Engineer: The target is a bacterial FeoA domain protein: MKLTDSTADMQGRILSVGGDDHFMNRITSIGITEGTAFQTVRNDRKMPVLIYLRETLISLNRADAERIEVEAV
The starting minibinder is: MKKILKDIKKILKEYVVEKGLPVEIIDDELKDYTVKELAEILLEFMKEISEELYNKAIKKKKIIDDKEVKYGPLTVWKDDDGYNRIKFDPNQ

Structure prediction before any mutation:
């Protein structure tokens, strides 16, 4: 499922990151890589998606979150 | 003001100030701002939301170069692709 399909408090794992090389570099630089555990903190359509990953909250715009494939754990 | 900045202000209030959590933000809508311009906008948000964070920020202003500014709990920098990155860390 896409990260934008997740719900608040969902525990998940990153499966893959889509997009071009610039997007991949940007996303991996903040720690979003295959196999990384995360929790969705907030997913409101009016706001960026907020996830908890590696002891930090990360704010992602919805277009970026749409390109990230995840699974519930 | 831009919608992304309004969203950042809400995140600052709800998660950084109220919950004491560090937050990192990256967004391509902010590419047109210099690091200093963006840092000053975010400093005004801190002033409106938390006198404590604002006082920490003004006491430890550090301009590292044209691509990075640190105002106490606030760090703003440009990455190698030209995106502005914002980090609030209430423990700094």
């Amino acid at each position: 499922m896409k990260l934008t399909d997740s719900t608040a408090d969902m525990q998940g794992r990153i499966l893959s990151v889509g997009g071009d090389d610039h997007f991949m570099n940007r996303i991996t630089s903040i720690g979003i890589t295959e196999g990384t555990a995360f929790q969705t903190v907030r997913n409101d359509r009016k706001m960026p998606v907020l996830i908890y990953l590696r002891e930090t909250l990360i704010s992602l715009n919805r277009a970026d979150a749409e390109r990230i494939e995840v699974e519930a754990v | 003001m831009k919608k992304i900045l309004k969203d950042i202000k809400k995140i600052l209030k709800e998660y950084v100030v109220e919950k004491g959590l560090p937050v990192e933000i990256i967004d391509d809508e902010l590419k047109d701002y210099t690091v200093k311009e963006l840092a000053e906008i975010l400093l005004e948000f801190m002033k409106e939301i938390s006198e404590e964070l604002y006082n920490k920020a003004i006491k430890k202003k550090k301009i590292i170069d044209d691509k990075e500014v640190k105002y106490g709990p606030l760090t703003v920098w440009k990455d190698d692709d030209g995106y502005n990155r914002i980090k609030f860390d209430p423990n700094q």

Analyst: All the structures and outcomes here are computed predictions, untested by experiment.

Engineer: For the first round, how does E14H+I25R compare with the starting design?

Analyst: It probably underperforms by a wide margin. Originally, binder Glu14 in the first helix forms a salt bridge with target Arg42, and Ile25 in the first strand rests against target Ser59. The variant cannot be placed reliably on the target, and neither mutation can be singled out.

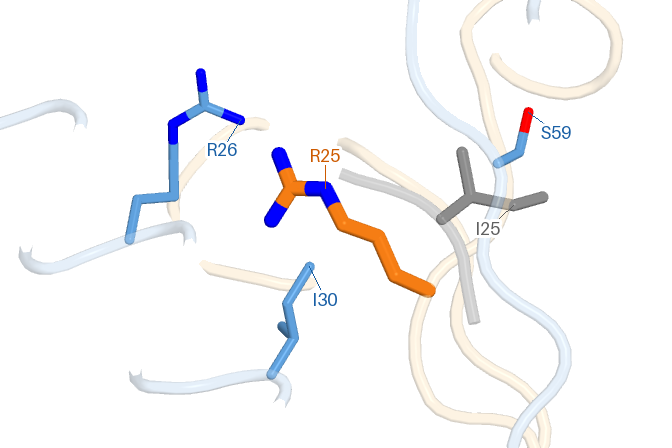
I25R, with the old side chain gray, the new one orange, and target Arg26, Ile30 and Ser59 blue. Only one of the repeated predictions is pictured each time, with dashes for its possible hydrogen bonds; the description keeps to bonds found in a majority of the models.

Engineer: Does V23D+E24R leave affinity intact?

Analyst: No, predicted affinity drops sharply. Binder Val23 lies against target Leu57, while the Glu24 backbone hydrogen-bonds to target Leu57 and Ser59. With both mutated, no dependable binding mode emerges. A charge beside the nonpolar leucine may upset this strand pairing.

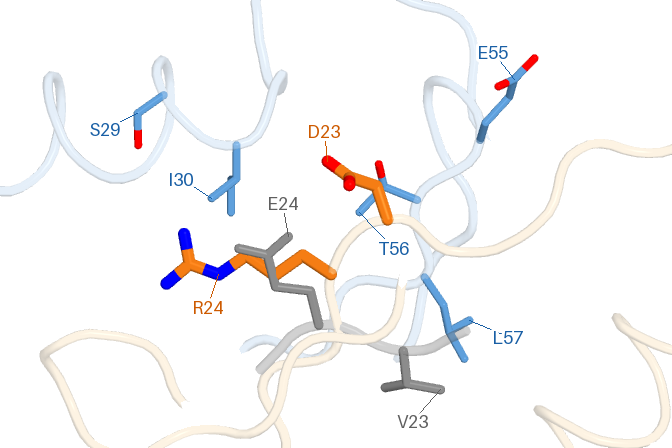
V23D+E24R near target Ile30, Thr56 and Leu57.

Engineer: Relative to the running best, is E14Y tighter or looser?

Analyst: Looser, by prediction. Binder Glu14 loses its salt bridge to target Arg42, and the neutral tyrosine finds no lasting partner. That suggests the arginine favors an acidic neighbor.

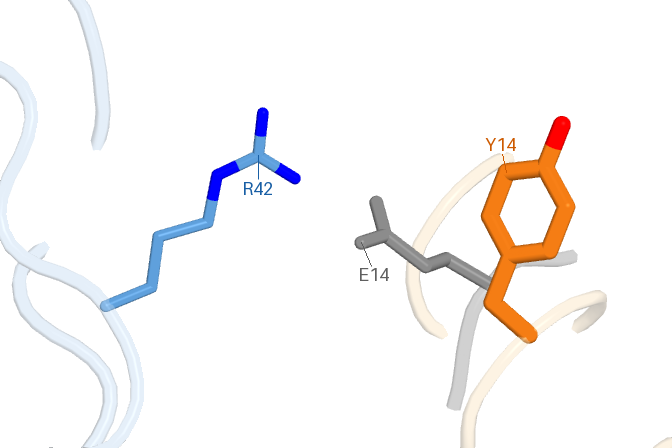
E14Y beside target Arg42.

Engineer: Evaluate D7T+E24F against the running best.

Analyst: It probably matches it, so the starting design stays. In the binder's helix, Asp7 touches target Met47 and Pro48, whereas threonine keeps only Pro48. Binder Phe24 preserves the backbone bonds and adds contact with target Ile30. The mutations may offset each other, or both may matter little.

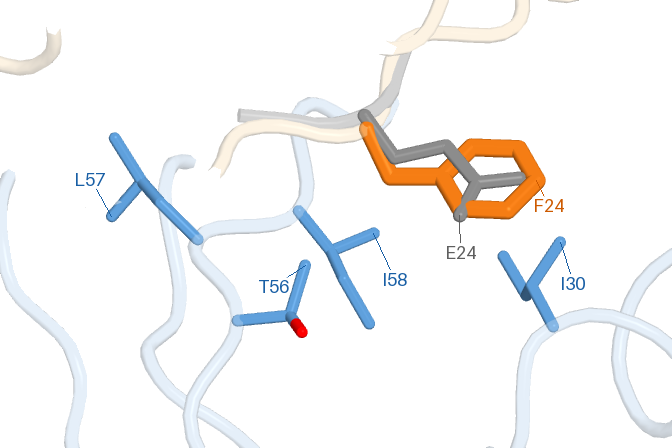
E24F near target Ile30, Thr56 and Leu57.

Engineer: Does L21I leave affinity intact?

Analyst: Predicted affinity actually increases, making this the running best. In the binder's loop, Leu21 leans on target Leu57, while isoleucine only grazes it and Tyr52. Elsewhere, binder Ile11 meets target Leu50 and binder Glu24 meets target Ile30, so the benefit may come from how the neighboring segments settle.

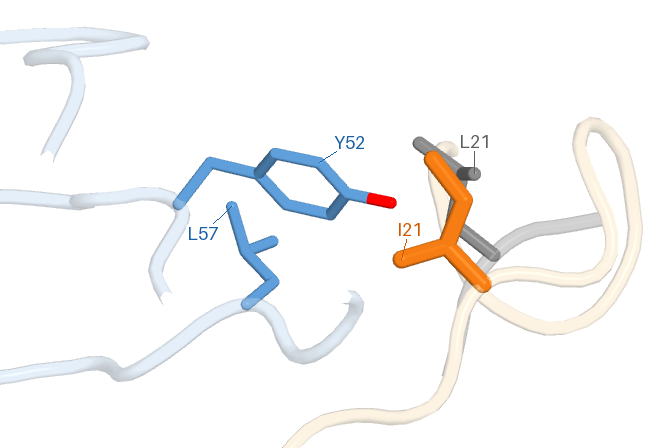
L21I beside target Tyr52 and Leu57.

Engineer: Is adding P22H+I25N expected to make it tighter or looser?

Analyst: Much looser is the prediction. Binder Pro22, in the loop, makes a backbone hydrogen bond with target Leu57, and Ile25 lies against target Ser59. The variant has no trustworthy placement. Disturbed strand pairing is plausible, but either mutation could be responsible.

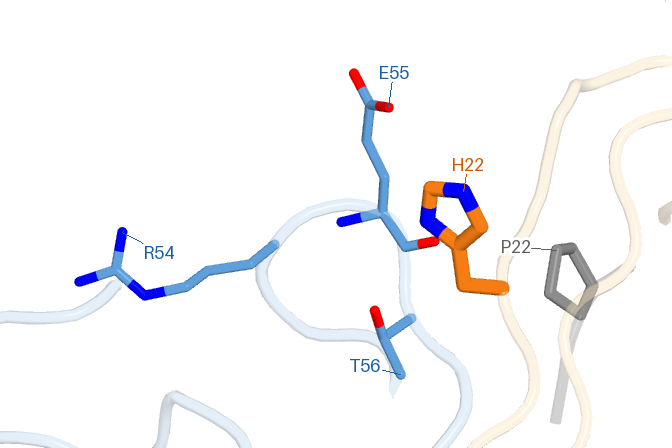
P22H near target Arg54, Glu55 and Thr56.

Engineer: How does Y15S compare with the running best?

Analyst: It probably underperforms. From the binder's helix, Tyr15 covers a nonpolar patch of target Val41, Leu50 and Leu57; serine just brushes Leu57. The salt bridge to target Arg42 also shifts from binder Glu14 to Asp7. Serine seems too small and polar to replace the ring.

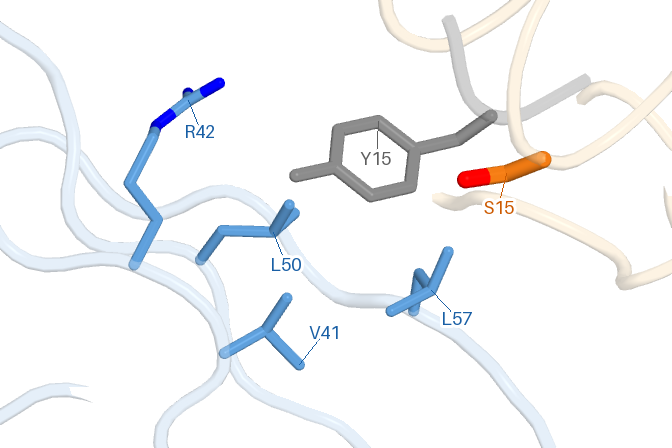
Y15S among target Val41, Arg42, Leu50 and Leu57.

Engineer: Does affinity hold with D7Q+D81T?

Analyst: No, predicted affinity drops. Binder Gln7 retains target Pro48 but loses Met47. In a binder loop, Thr81 still touches target His22 but lacks the hydrogen bond Asp81 makes to it. Either loss could contribute.

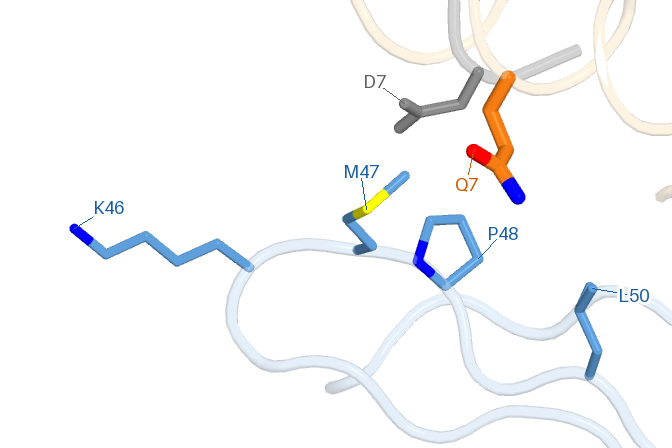
D7Q near target Lys46, Met47 and Pro48.

Engineer: Is Y15Q+R85T a tighter or a looser binder?

Analyst: Far looser, as modelled. Binder Gln15 keeps only Leu57 of the target's nonpolar patch, and replacing Arg85 in the binder's fourth strand removes a hydrogen bond to target Ser29. Binder Lys10 also approaches the similarly charged target Arg42. New hydrogen bonds to target Ser59 and Asn61 apparently cannot compensate.

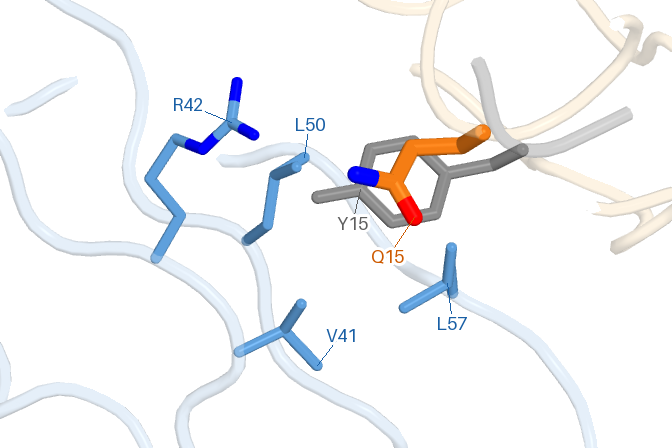
Y15Q among target Val41, Arg42, Leu50 and Leu57.

Engineer: Evaluate I21S+P22T against the running best.

Analyst: It probably performs about the same and is not kept. Binder Ser21 settles against target Leu57, which isoleucine only skims, and Thr22 retains proline's backbone bond to it. That bond needs no particular side chain, which may explain the tolerance. Contacts with target Met47 and Asn61 appear as others with Leu50 and Ile30 disappear.

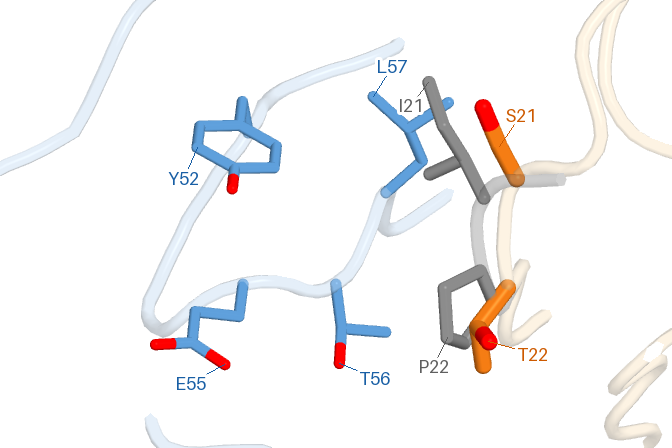
I21S+P22T near target Tyr52, Thr56 and Leu57.

Engineer: Does D81N leave affinity intact?

Analyst: No, computed affinity falls. Binder Asp81 touches and hydrogen-bonds to target His22, whereas asparagine leaves it and only grazes target Arg26. The two side chains are nearly the same size, so the carboxylate appears to be what counts.

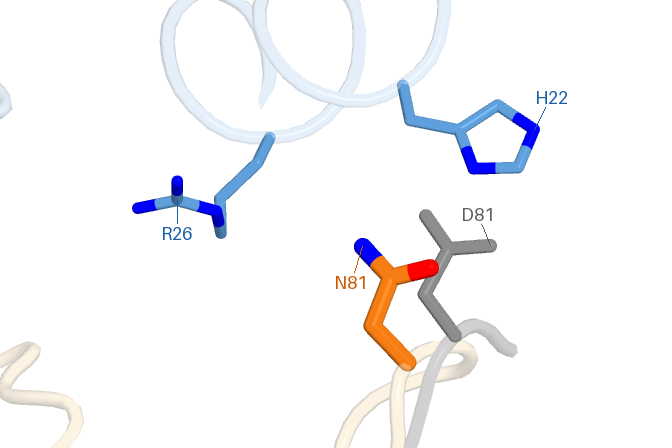
D81N beside target His22 and Arg26.

Engineer: Relative to the running best, is E24Y+D27H tighter or looser?

Analyst: Tighter, by prediction, and both mutations join L21I. Binder Tyr24 keeps glutamate's backbone bonds and contact with target Ile30. In the following loop, Asp27 scarcely reaches target Asn61, while histidine sits against both Asn61 and Pro48. Binder Ile26 gains a backbone bond to target Ser59, and Asp7 replaces Glu14 as the partner of target Arg42. Longer strand pairing may help, though neither mutation earns sole credit.

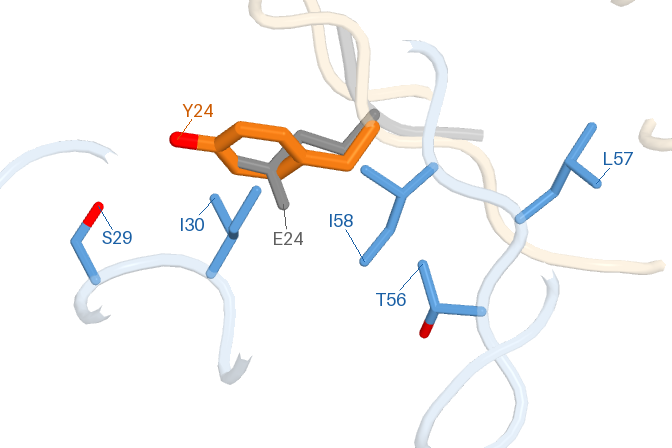
E24Y near target Ser29, Ile30 and Thr56.

Engineer: How does I21F affect this binder?

Analyst: It probably falls far short of the running best. Binder Ile21 now rests on target Tyr52, but phenylalanine lies against Leu57 instead. The helix contacts rearrange: binder Lys3 and Ile11 lose target Met47 and Leu50, and target Arg42 returns to binder Glu14. The bulky ring may change how the helix sits.

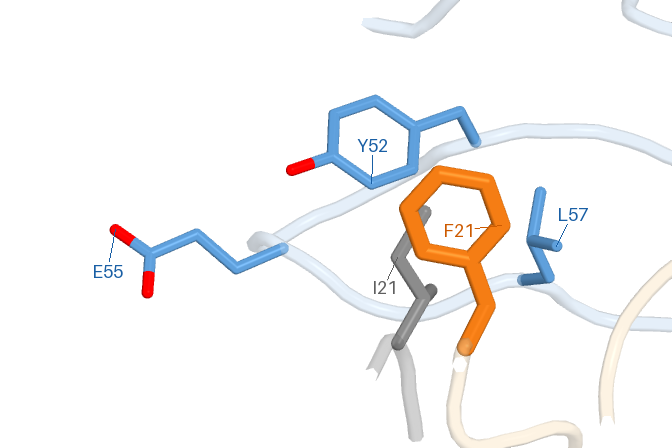
I21F near target Tyr52, Glu55 and Leu57.

Engineer: Is affinity preserved with I21L+H27D?

Analyst: No, predicted affinity drops steeply with these two reversions. Binder Leu21 trades target Tyr52 for Leu57, and Asp27 keeps target Asn61 but loses Pro48. The helix sheds the same contacts as with I21F, hinting at a role for position 21 without isolating it.

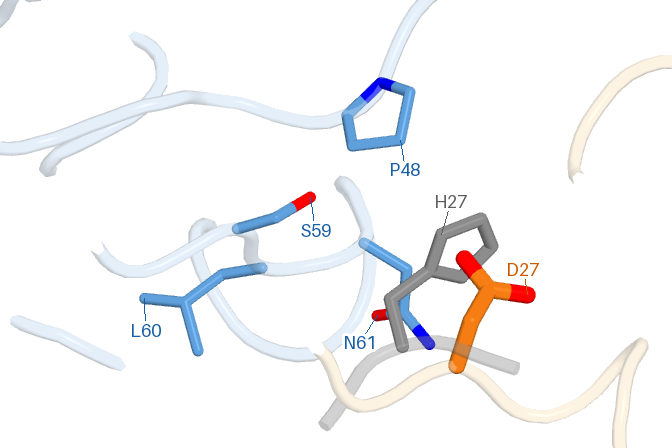
H27D near target Pro48, Ser59 and Asn61.

Engineer: Is P22N tighter or looser?

Analyst: Neither; predicted affinity roughly matches the running best, which stays. Binder Asn22 makes the same backbone bond to target Leu57 as proline, again suggesting that the main chain does the work here.

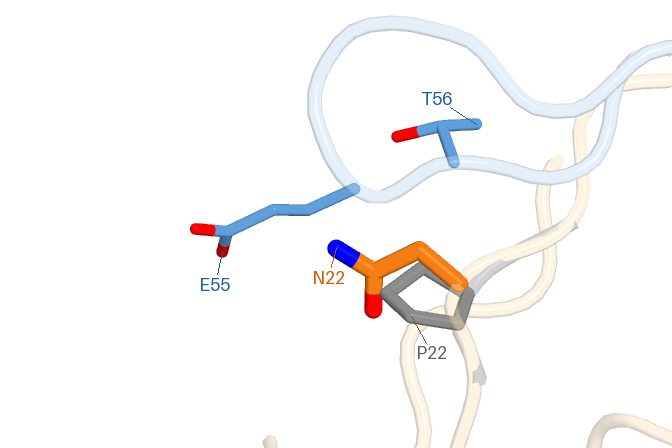
P22N beside target Glu55 and Thr56.

Engineer: Evaluate Y15V+Y24R against the running best.

Analyst: It probably underperforms badly. Binder Tyr15 contacts target Leu57, and Tyr24 touches target Ile30 while pairing with the target strand. The variant has no reliable docking arrangement. Losing the ring at 15 fits the earlier setbacks there, but arginine may also contribute.

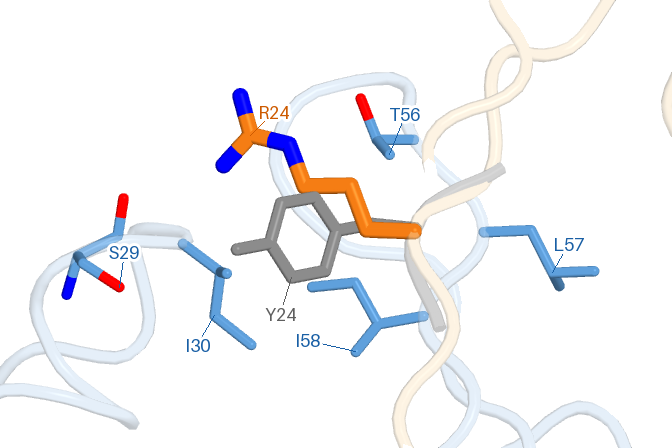
Y24R laid onto the earlier design's pose, near target Ile30, Thr56 and Leu57.

Engineer: Does Y24K leave affinity intact?

Analyst: Modelled affinity actually rises, and this becomes the running best. Binder Lys24 retains tyrosine's backbone bonds and contact with target Ile30, and also reaches target Thr56. Its long, flexible hydrocarbon stem may fit this surface better; no new salt bridge appears.

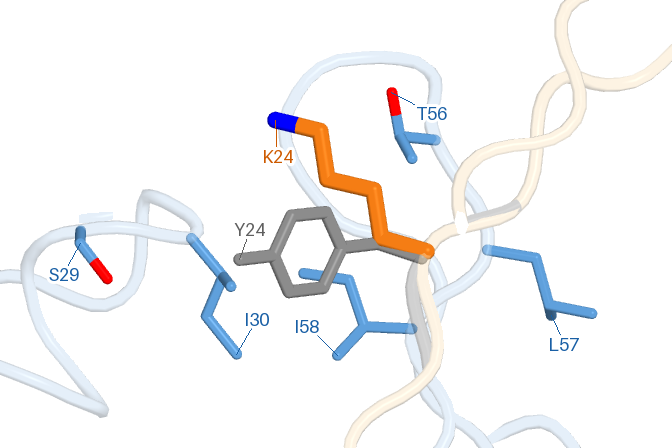
Y24K near target Ile30, Thr56 and Ile58.

Engineer: Relative to that design, is V23Q tighter or looser?

Analyst: Much looser, by prediction. Binder Gln23 touches target Leu57 as valine does, but binder Ile26 loses its backbone bond to target Ser59. Valine is nonpolar and favors strands, so it may support the pairing better than either glutamine or the earlier aspartate.

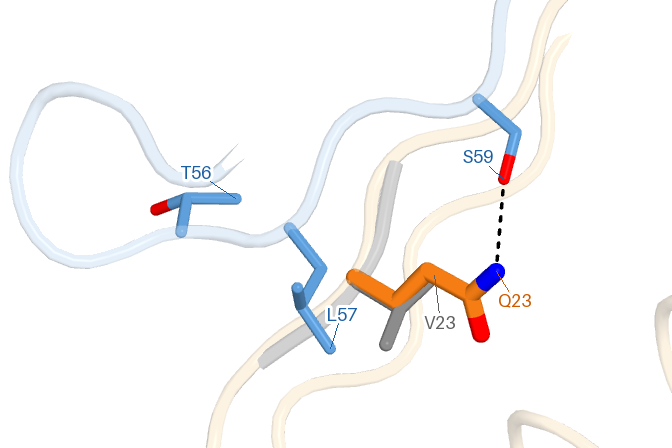
V23Q near target Thr56, Leu57 and Ser59.

Engineer: Which design is best overall?

Analyst: The one carrying L21I+E24K+D27H, which is predicted to be far better than the start and has a confidently modelled interface: MKKILKDIKKILKEYVVEKGIPVKIIHDELKDYTVKELAEILLEFMKEISEELYNKAIKKKKIIDDKEVKYGPLTVWKDDDGYNRIKFDPNQ

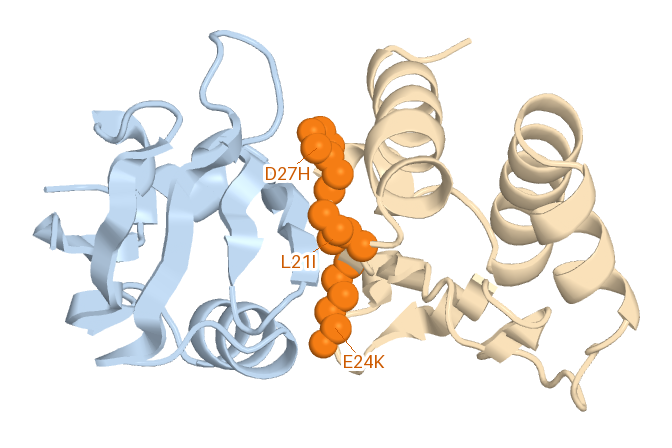
The final complex, with the target pale blue, the binder pale orange, and the side chains changed by L21I+E24K+D27H as orange spheres.

Engineer: What does this target want from a binder?

Analyst: The predictions favor a binder strand paired with target Leu57 and Ser59 through the backbones of positions 22, 24 and 26. Along it, they favor nonpolar Val23 and a lysine at 24 reaching target Ile30 and Thr56. Binder Ile25 seems worth keeping, although it changes only in double mutants, while position 22 accepts asparagine as well as proline. At either end, the preferred binder residues are Ile21 against target Tyr52 and His27 against target Pro48 and Asn61.

Around that strand, they favor the binder's aromatic Tyr15 over target Leu57 and an acidic helix residue facing target Arg42, which is Asp7 in the final design. On the target's helix, binder Asp81 hydrogen-bonds to His22, binder Tyr83 lies against Arg26, and binder Arg85 hydrogen-bonds to Ser29, though the last two contributions are never isolated.

In the binder, the predictions argue against polar residues at 23, smaller replacements for Tyr15, phenylalanine or leucine at 21, and removing the charge at 81.